The target was a DUF86 domain-containing protein from Gammaproteobacteria, and the sequence used may represent just one of its domains. Its site was mostly helical, with hydrophobic side chains lying among charged and polar ones. The binder was a nanobody, with residues numbered sequentially along each chain rather than by an antibody convention.

Target: MTDRVLQAKAEALQRCLARIRATCPATAEALSRDIDAQDIVSVNLIRAVQLAVDMASHATVAEGVPPPTTMAESFDRLADAGRIEPDLARRLRSAVGFRNLAVHAYDRMDWAVVHALATTRLGDLEALARALLVPPTPRAPSRR

Starting nanobody: EVQLVESGGGLVQAGGSLRLSCVASGIPDLSDFLAWYRQPPGNERDWVATIVGGKIDYADSVKGRFTVSRDNAKNTLYLQMNSLEPEDTATYYCWDFDENIWGQGTLVTVSS

Predicted starting complex, target first:
């Protein structure tokens, strides 16, 4: 049975990713010169990362794991629980690092990094969504 | 602890070549998202090239002259710089995006 909150967030995530794919220019240099593409790609990438964080946080509560203390910690908790691979958790943490920089220092945005993320790392967000839409494997019962 | 160390910089005449190396330690493998940046004297750090999962992108100013490669067995990122111009004078840094670590830099000086 699919969690309706997770499904709604996954659908919003897919819309963000579709918008990025439809708009992102072929090269980092083309993105650096196209203010409209910059706005569309960056906003949707920021939103997509936030949705991934929200999905991960929601899933950690559903697994009975203690709440994370930072946005990025949710991914580590899911990897510890066996829901995602450790390398995926690490790449998702890096995406949070980008999102935090983009929110606080947009005027210093590195469009080469944005382009690399937009063209090579969207699959990580999709992989997270797919993993979380599958119900968790039951844990062994506590003896206490 | 993860560390990046650049090497291979030096003084070279215009038209010459250099190969920079960036060696990582404290991790089993470099991440798949690596980049070269440079900081010309008195200027801000500029993007040079990125390699992510085998996809390589270059700044227009270096395209055709610089080549990025990596050797996973040696845990090393390379920058081959050909047809060097005085405008290429800078401190060159490597960056591992996933670990968010920078090297200390290696100076390249291109004289006319």
């Amino acid at each position: 049975m699919t969690d309706r909150v997770l499904q709604a967030k996954a659908e919003a995530l897919q819309r963000c990713l579709a918008r990025i794919r439809a708009t992102c220019p072929a090269t980092a240099e083309a993105l650096s010169r196209d203010i409209d593409a910059q706005d569309i790609v960056s906003v949707n990438l920021i939103r997509a990362v936030q949705l991934a964080v929200d999905m991960a946080s929601h899933a950690t509560v559903a697994e009975g794991v203690p709440p994370p203390t930072t946005m990025a910690e949710s991914f580590d908790r899911l990897a510890d629980a066996g829901r995602i691979e450790p390398d995926l958790a690490r790449r998702l943490r890096s995406a949070v690092g980008f999102r935090n920089l983009a929110v606080h220092a947009y005027d210093r945005m590195d469009w080469a990094v944005v382009h690399a993320l937009a063209t090579t790392r969207l699959g990580d967000l999709e992989a997270l969504a797919r993993a979380l839409l599958v119900p968790p494997t039951p844990r062994a019962p506590s003896r206490r | 602890e993860v560390q990046l160390v650049e090497s291979g910089g030096g003084l070279v005449q215009a038209g010459g070549s250099l190969r920079l190396s960036c060696v990582a330690s404290g991790i089993p493998d470099l991440s798949d998202f690596l980049a070269w940046y440079r900081q010309p004297p008195g200027n801000e750090r500029d993007w040079v090239a990125t390699i992510v999962g085998g996809k390589i992108d270059y700044a227009d100013s270096v395209k055709g002259r610089f080549t990025v490669s990596r050797d996973n067995a040696k845990n090393t990122l390379y920058l081959q710089m050909n047809s060097l111009e005085p405008e290429d004078t800078a401190t060159y840094y490597c960056w591992d995006f996933d670990e968010n670590i920078w090297g200390q830099g290696t100076l390249v000086t291109v004289s006319s």

All structures and binding effects described here were computed, not measured.

In the starting model, the nanobody's F33, V52, W95 and F97 lay against a target patch that included V113, A116, L117 and T120. Its D32 and D98 formed salt bridges with target R121, and framework residues Y37, W47 and D60 also made contact. Each round was compared with the baseline, the best design up to that point.

## Round 1: positions 31 and 55

S to V at position 31, together with K to T at position 55, ranked far worse than the starting design. In CDR1, S31 had grazed target R90, while K55 in CDR2 had brushed target H115, T119 and T120. The variant could not be placed confidently on the target. Such faint contacts did not explain the loss, and neither substitution could be blamed individually.

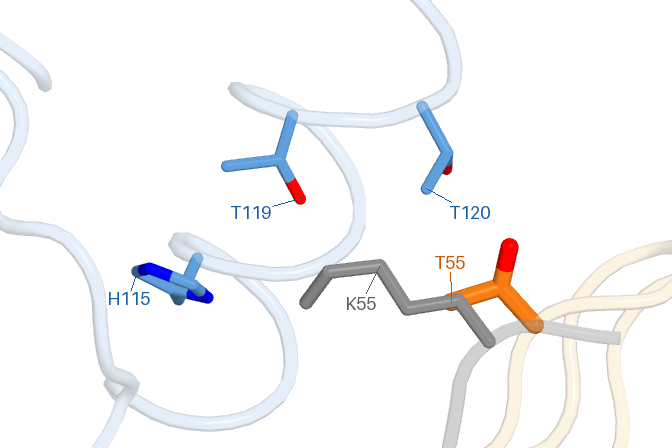
K to T at position 55 near target H115, T119 and T120, with the old side chain gray, the new one orange and target residues blue. Only one of the repeated predictions is pictured each time, with dashes for its possible hydrogen bonds; some don't hold up in repeat predictions, and the text doesn't count them.

## Round 2: position 52

With V to I at position 52, predicted affinity decreased sharply. This CDR2 valine had rested against target T120, and the variant had no reliable pose. Isoleucine is only one carbon larger, so the fit may have been too snug for any extra bulk.

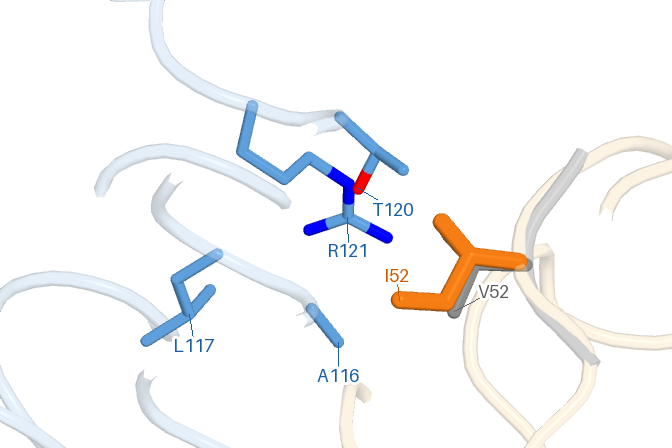
V to I at position 52, laid onto the earlier pose, with target A116, L117, T120 and R121.

## Round 3: position 32

D to S at position 32, in CDR1, ranked lower. The aspartate's salt bridge with target R121 became a hydrogen bond from serine. Although the binder's F97 gained packing against target F98, a neutral hydroxyl was probably a weaker partner for arginine than a carboxylate.

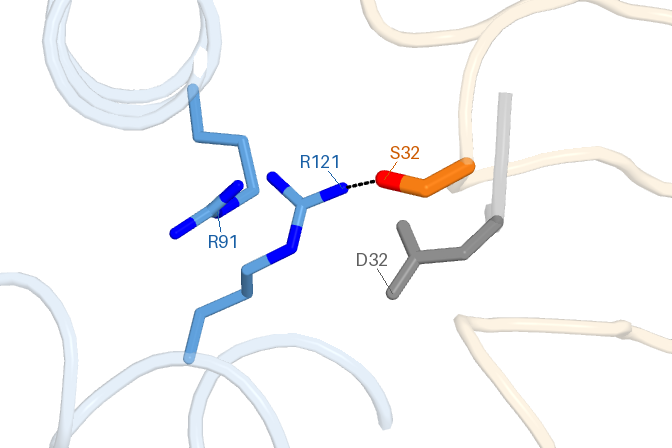
D to S at position 32, with target R91 and R121.

## Round 4: position 97

T in place of F at position 97 was expected to hurt binding greatly. The CDR3 phenylalanine had packed against target S94, V113 and L117, and no trustworthy pose emerged without it. Small, polar threonine presumably could not cover that largely hydrophobic surface.

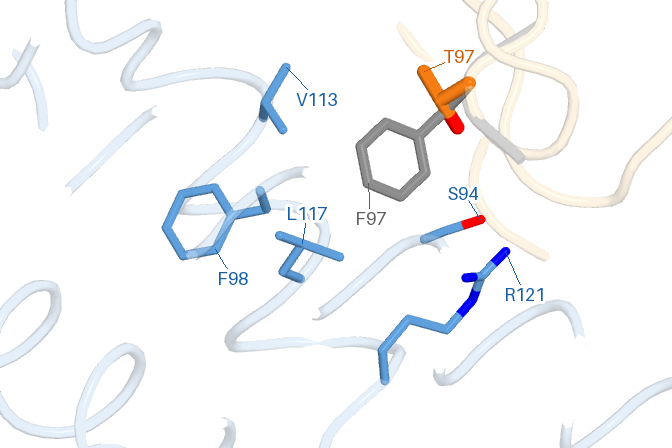
F to T at position 97, laid onto the earlier pose, with target S94, F98, V113, L117 and R121.

## Round 5: position 28

P to L at position 28 ranked better and became the baseline. Neither residue made steady contact with the target. Elsewhere, the binder's D60 gained a backbone hydrogen bond to target E29, and its F97 reached target F98. Binder W47 lost its packing on target E29, and binder D98 its backbone hydrogen bond to target S94. Removing a rigid proline may have let CDR1 settle differently, but these mixed changes offered no clear explanation.

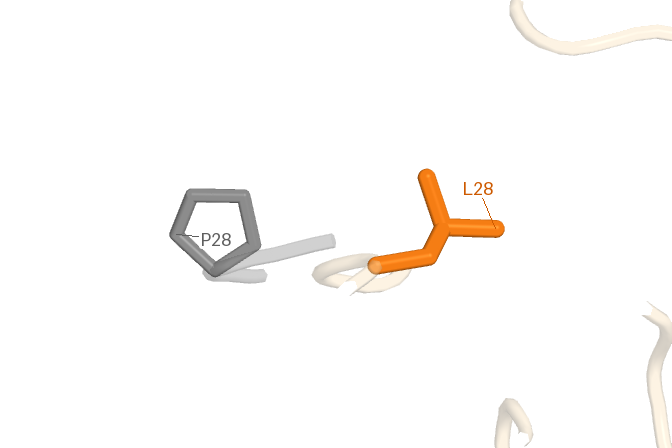
P to L at position 28, with the old binder laid onto the new pose and no target residue near enough to draw.

## Round 6: position 97

F to I at position 97 ranked far below the new baseline. The ring had lain against target S94, F98, V113 and L117, whereas the isoleucine variant found no dependable placement. Hydrophobicity alone seemed insufficient, which suggested that the ring's size and flat shape mattered.

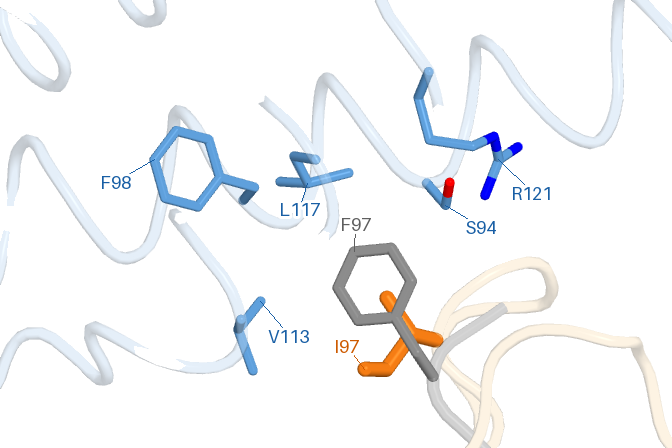
F to I at position 97, with target S94, F98, V113, L117 and R121.

## Round 7: position 59

Predicted affinity decreased with A to W at position 59, in CDR2. Alanine had only skimmed target E29, and tryptophan packed against it. The added contact brought no benefit, perhaps because a bulky ring compensated poorly for shielding a carboxylate from water.

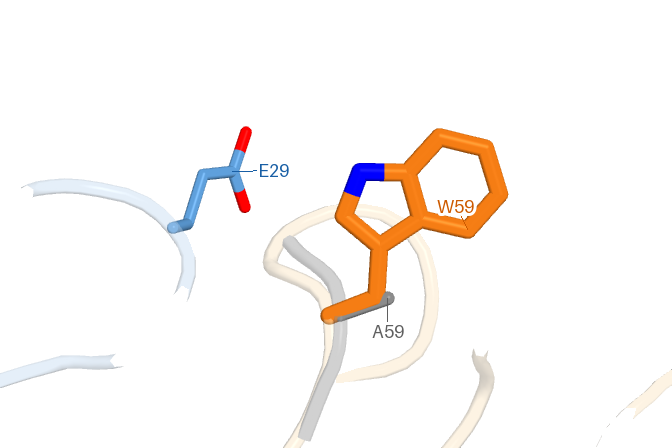
A to W at position 59, beside target E29.

## Round 8: position 97

F to R at position 97 ranked much lower. Arginine hydrogen-bonded to target S94, including its backbone, and still packed on V113, but gave up the ring's contacts with F98 and L117. The binder's D57 and D60 also lost hydrogen bonds to target A28 and E29, respectively. New polar bonds apparently could not replace aromatic packing.

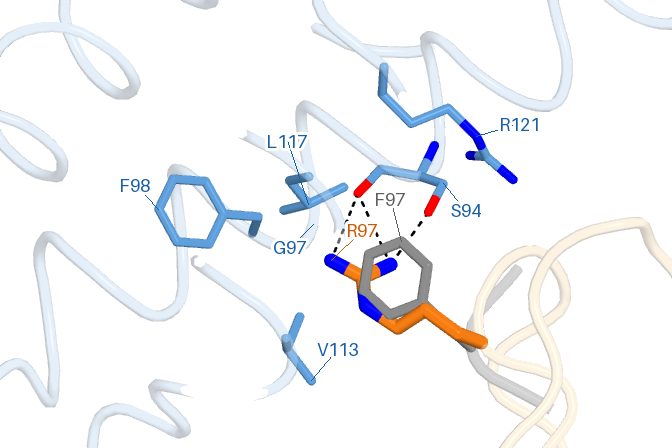
F to R at position 97, with target S94, G97, F98, V113, L117 and R121.

## Round 9: positions 97 and 98

Combining F to R at position 97 with D to Q at position 98 was expected to hurt severely. Besides removing the ring, this neutralized the CDR3 aspartate that had hydrogen-bonded to target S94 and formed a salt bridge with R121. The pose became uncertain. Since arginine had already fared badly alone, glutamine's share was unknown.

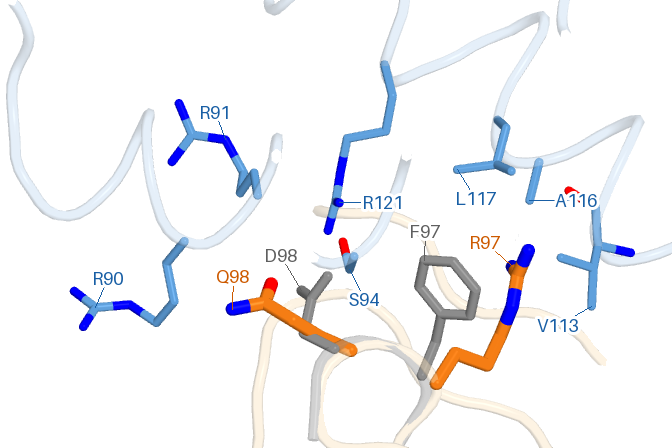
F to R at position 97 and D to Q at position 98, laid onto the earlier pose, with target R90, R91, S94, V113, A116, L117 and R121.

## Round 10: position 56

I to T at position 56, in CDR2, ranked higher and was carried forward alongside L28. Neither side chain touched the target consistently, so the contacts did not account for the gain. Threonine keeps isoleucine's branching while being more polar, which might have suited the loop itself.

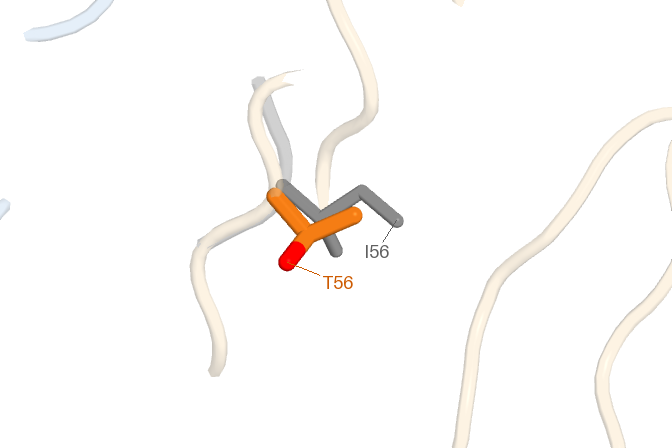
I to T at position 56, with no target residue close enough to draw.

## Round 11: position 33

F to Y at position 33 brought a large decrease in predicted affinity. The CDR1 ring had packed against target A116, L117 and R121, and the variant could not be positioned with confidence. Tyrosine adds only a hydroxyl, which may have lacked room or a hydrogen-bonding partner there.

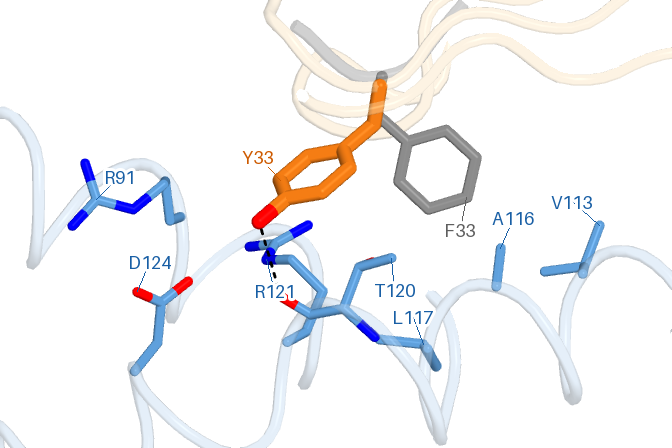
F to Y at position 33, with target R91, V113, A116, L117, T120, R121 and D124.

## Round 12: positions 55 and 99

With K to Y at position 55 and E to N at position 99, predicted affinity increased, and both joined the baseline. K55 had by then been hydrogen-bonding to target T119. Tyrosine instead bonded to H115 and packed across H115, A116, T119 and T120, while the binder's D57 gained packing on target T27.

In CDR3, E99 had begun with a salt bridge to target R90 but now only grazed it, as did N99. The tyrosine's broad contact was the likelier source of the gain, though neither substitution was tested alone.

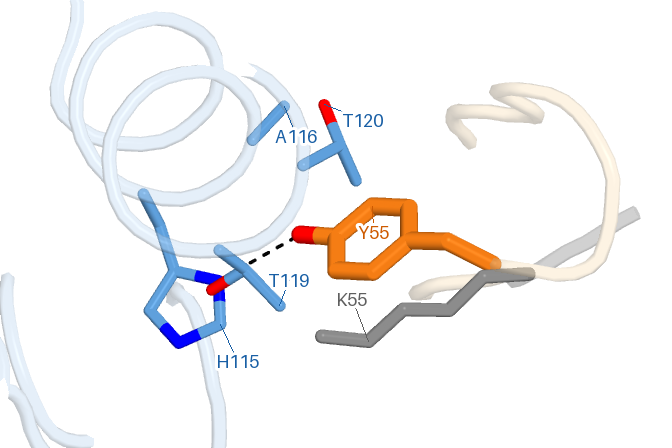
K to Y at position 55, with target H115, A116, T119 and T120.

## Round 13: positions 58 and 59

Y to K at position 58 with A to N at position 59 ranked far worse. Both original CDR2 residues had lightly touched target E29. N59 still did, but K58 made no steady contact despite its complementary charge. The binder's D57 lost its packing on target T27, and D60 its backbone hydrogen bond to E29, hinting that the pair had disturbed this stretch of chain.

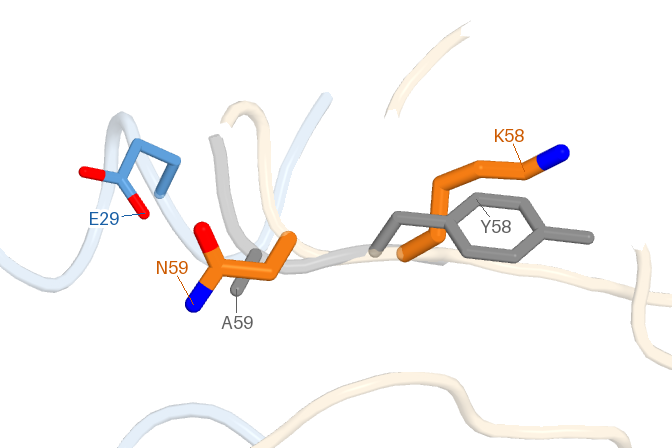
Y to K at position 58 and A to N at position 59, near target E29.

## Round 14: positions 59 and 98

The design with A to K at position 59 and D to Q at position 98 ranked much lower. Neither new residue held a steady contact. D98's hydrogen bonds to target S94 and salt bridge with R121 disappeared, the pose shifted, and the binder's F33 lost its packing on R121. Losing the aspartate was a plausible cause, but the lysine could also have contributed.

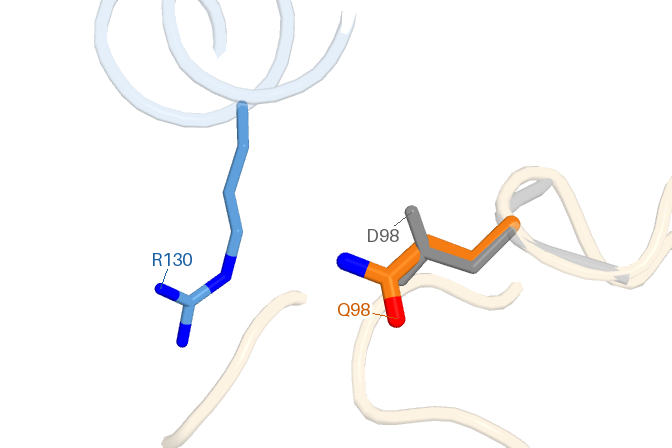
D to Q at position 98, with the old binder laid onto the new pose and target R130 drawn.

## Round 15: position 33

F to G at position 33 was expected to hurt badly. Phenylalanine had covered target V113, A116, L117 and R121, while glycine scarcely reached R121. The binder's F97 also lost its packing on target S94 and L117, and D98 its backbone hydrogen bond to S94. The ring therefore seemed both to fill space and to steady CDR3 against the target.

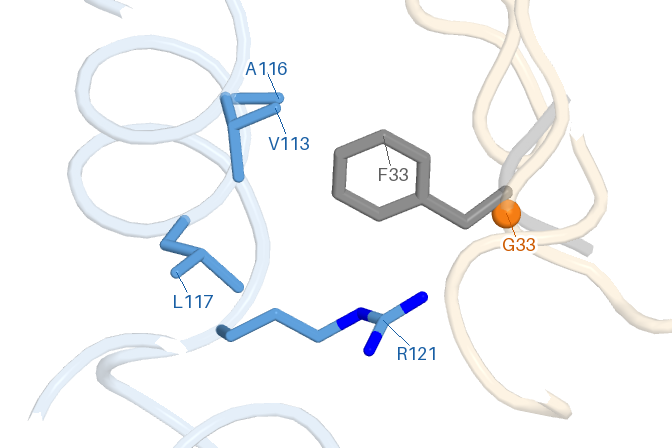
F to G at position 33, with target V113, A116, L117 and R121.

## The resulting design

The best design came from round 12 and carried L28, Y55, T56 and N99. It ranked far better than the start, and its interface was predicted with confidence.

Final nanobody: EVQLVESGGGLVQAGGSLRLSCVASGILDLSDFLAWYRQPPGNERDWVATIVGGYTDYADSVKGRFTVSRDNAKNTLYLQMNSLEPEDTATYYCWDFDNNIWGQGTLVTVSS

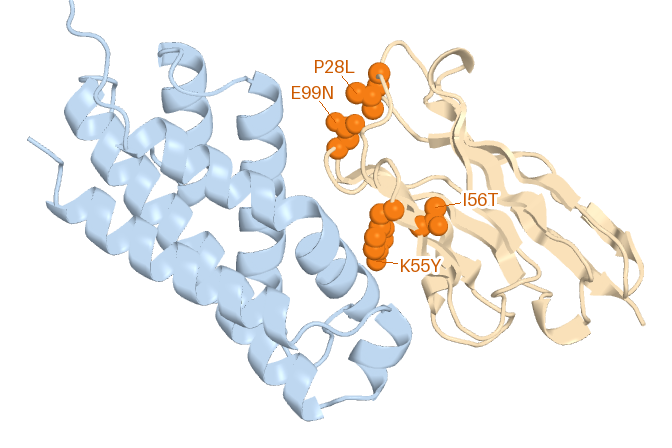
The final complex, with the target pale blue, the binder pale orange and side chains that differ from the start as orange spheres.

The predictions favored phenylalanine at binder positions 33 and 97, covering target V113 and L117, and compact valine at 52 against T120. They also favored designs with tyrosine at 55, spanning the surface from H115 to T120, and aspartate at 98, engaging S94 and R121, although neither effect was isolated. Aspartate was preferred to serine at 32, even though its salt bridge was not among the final contacts. Away from the target, leucine at 28 and threonine at 56 were favored for reasons that remained unclear.

Binder Y37, W47, D57, D60 and W95 completed the modelled interface but were never varied. The changes to avoid were replacing either phenylalanine, even with a close relative, enlarging V52, and removing negative charge near target R121. Larger side chains at position 59, beside target E29, also appeared only in designs that ranked lower.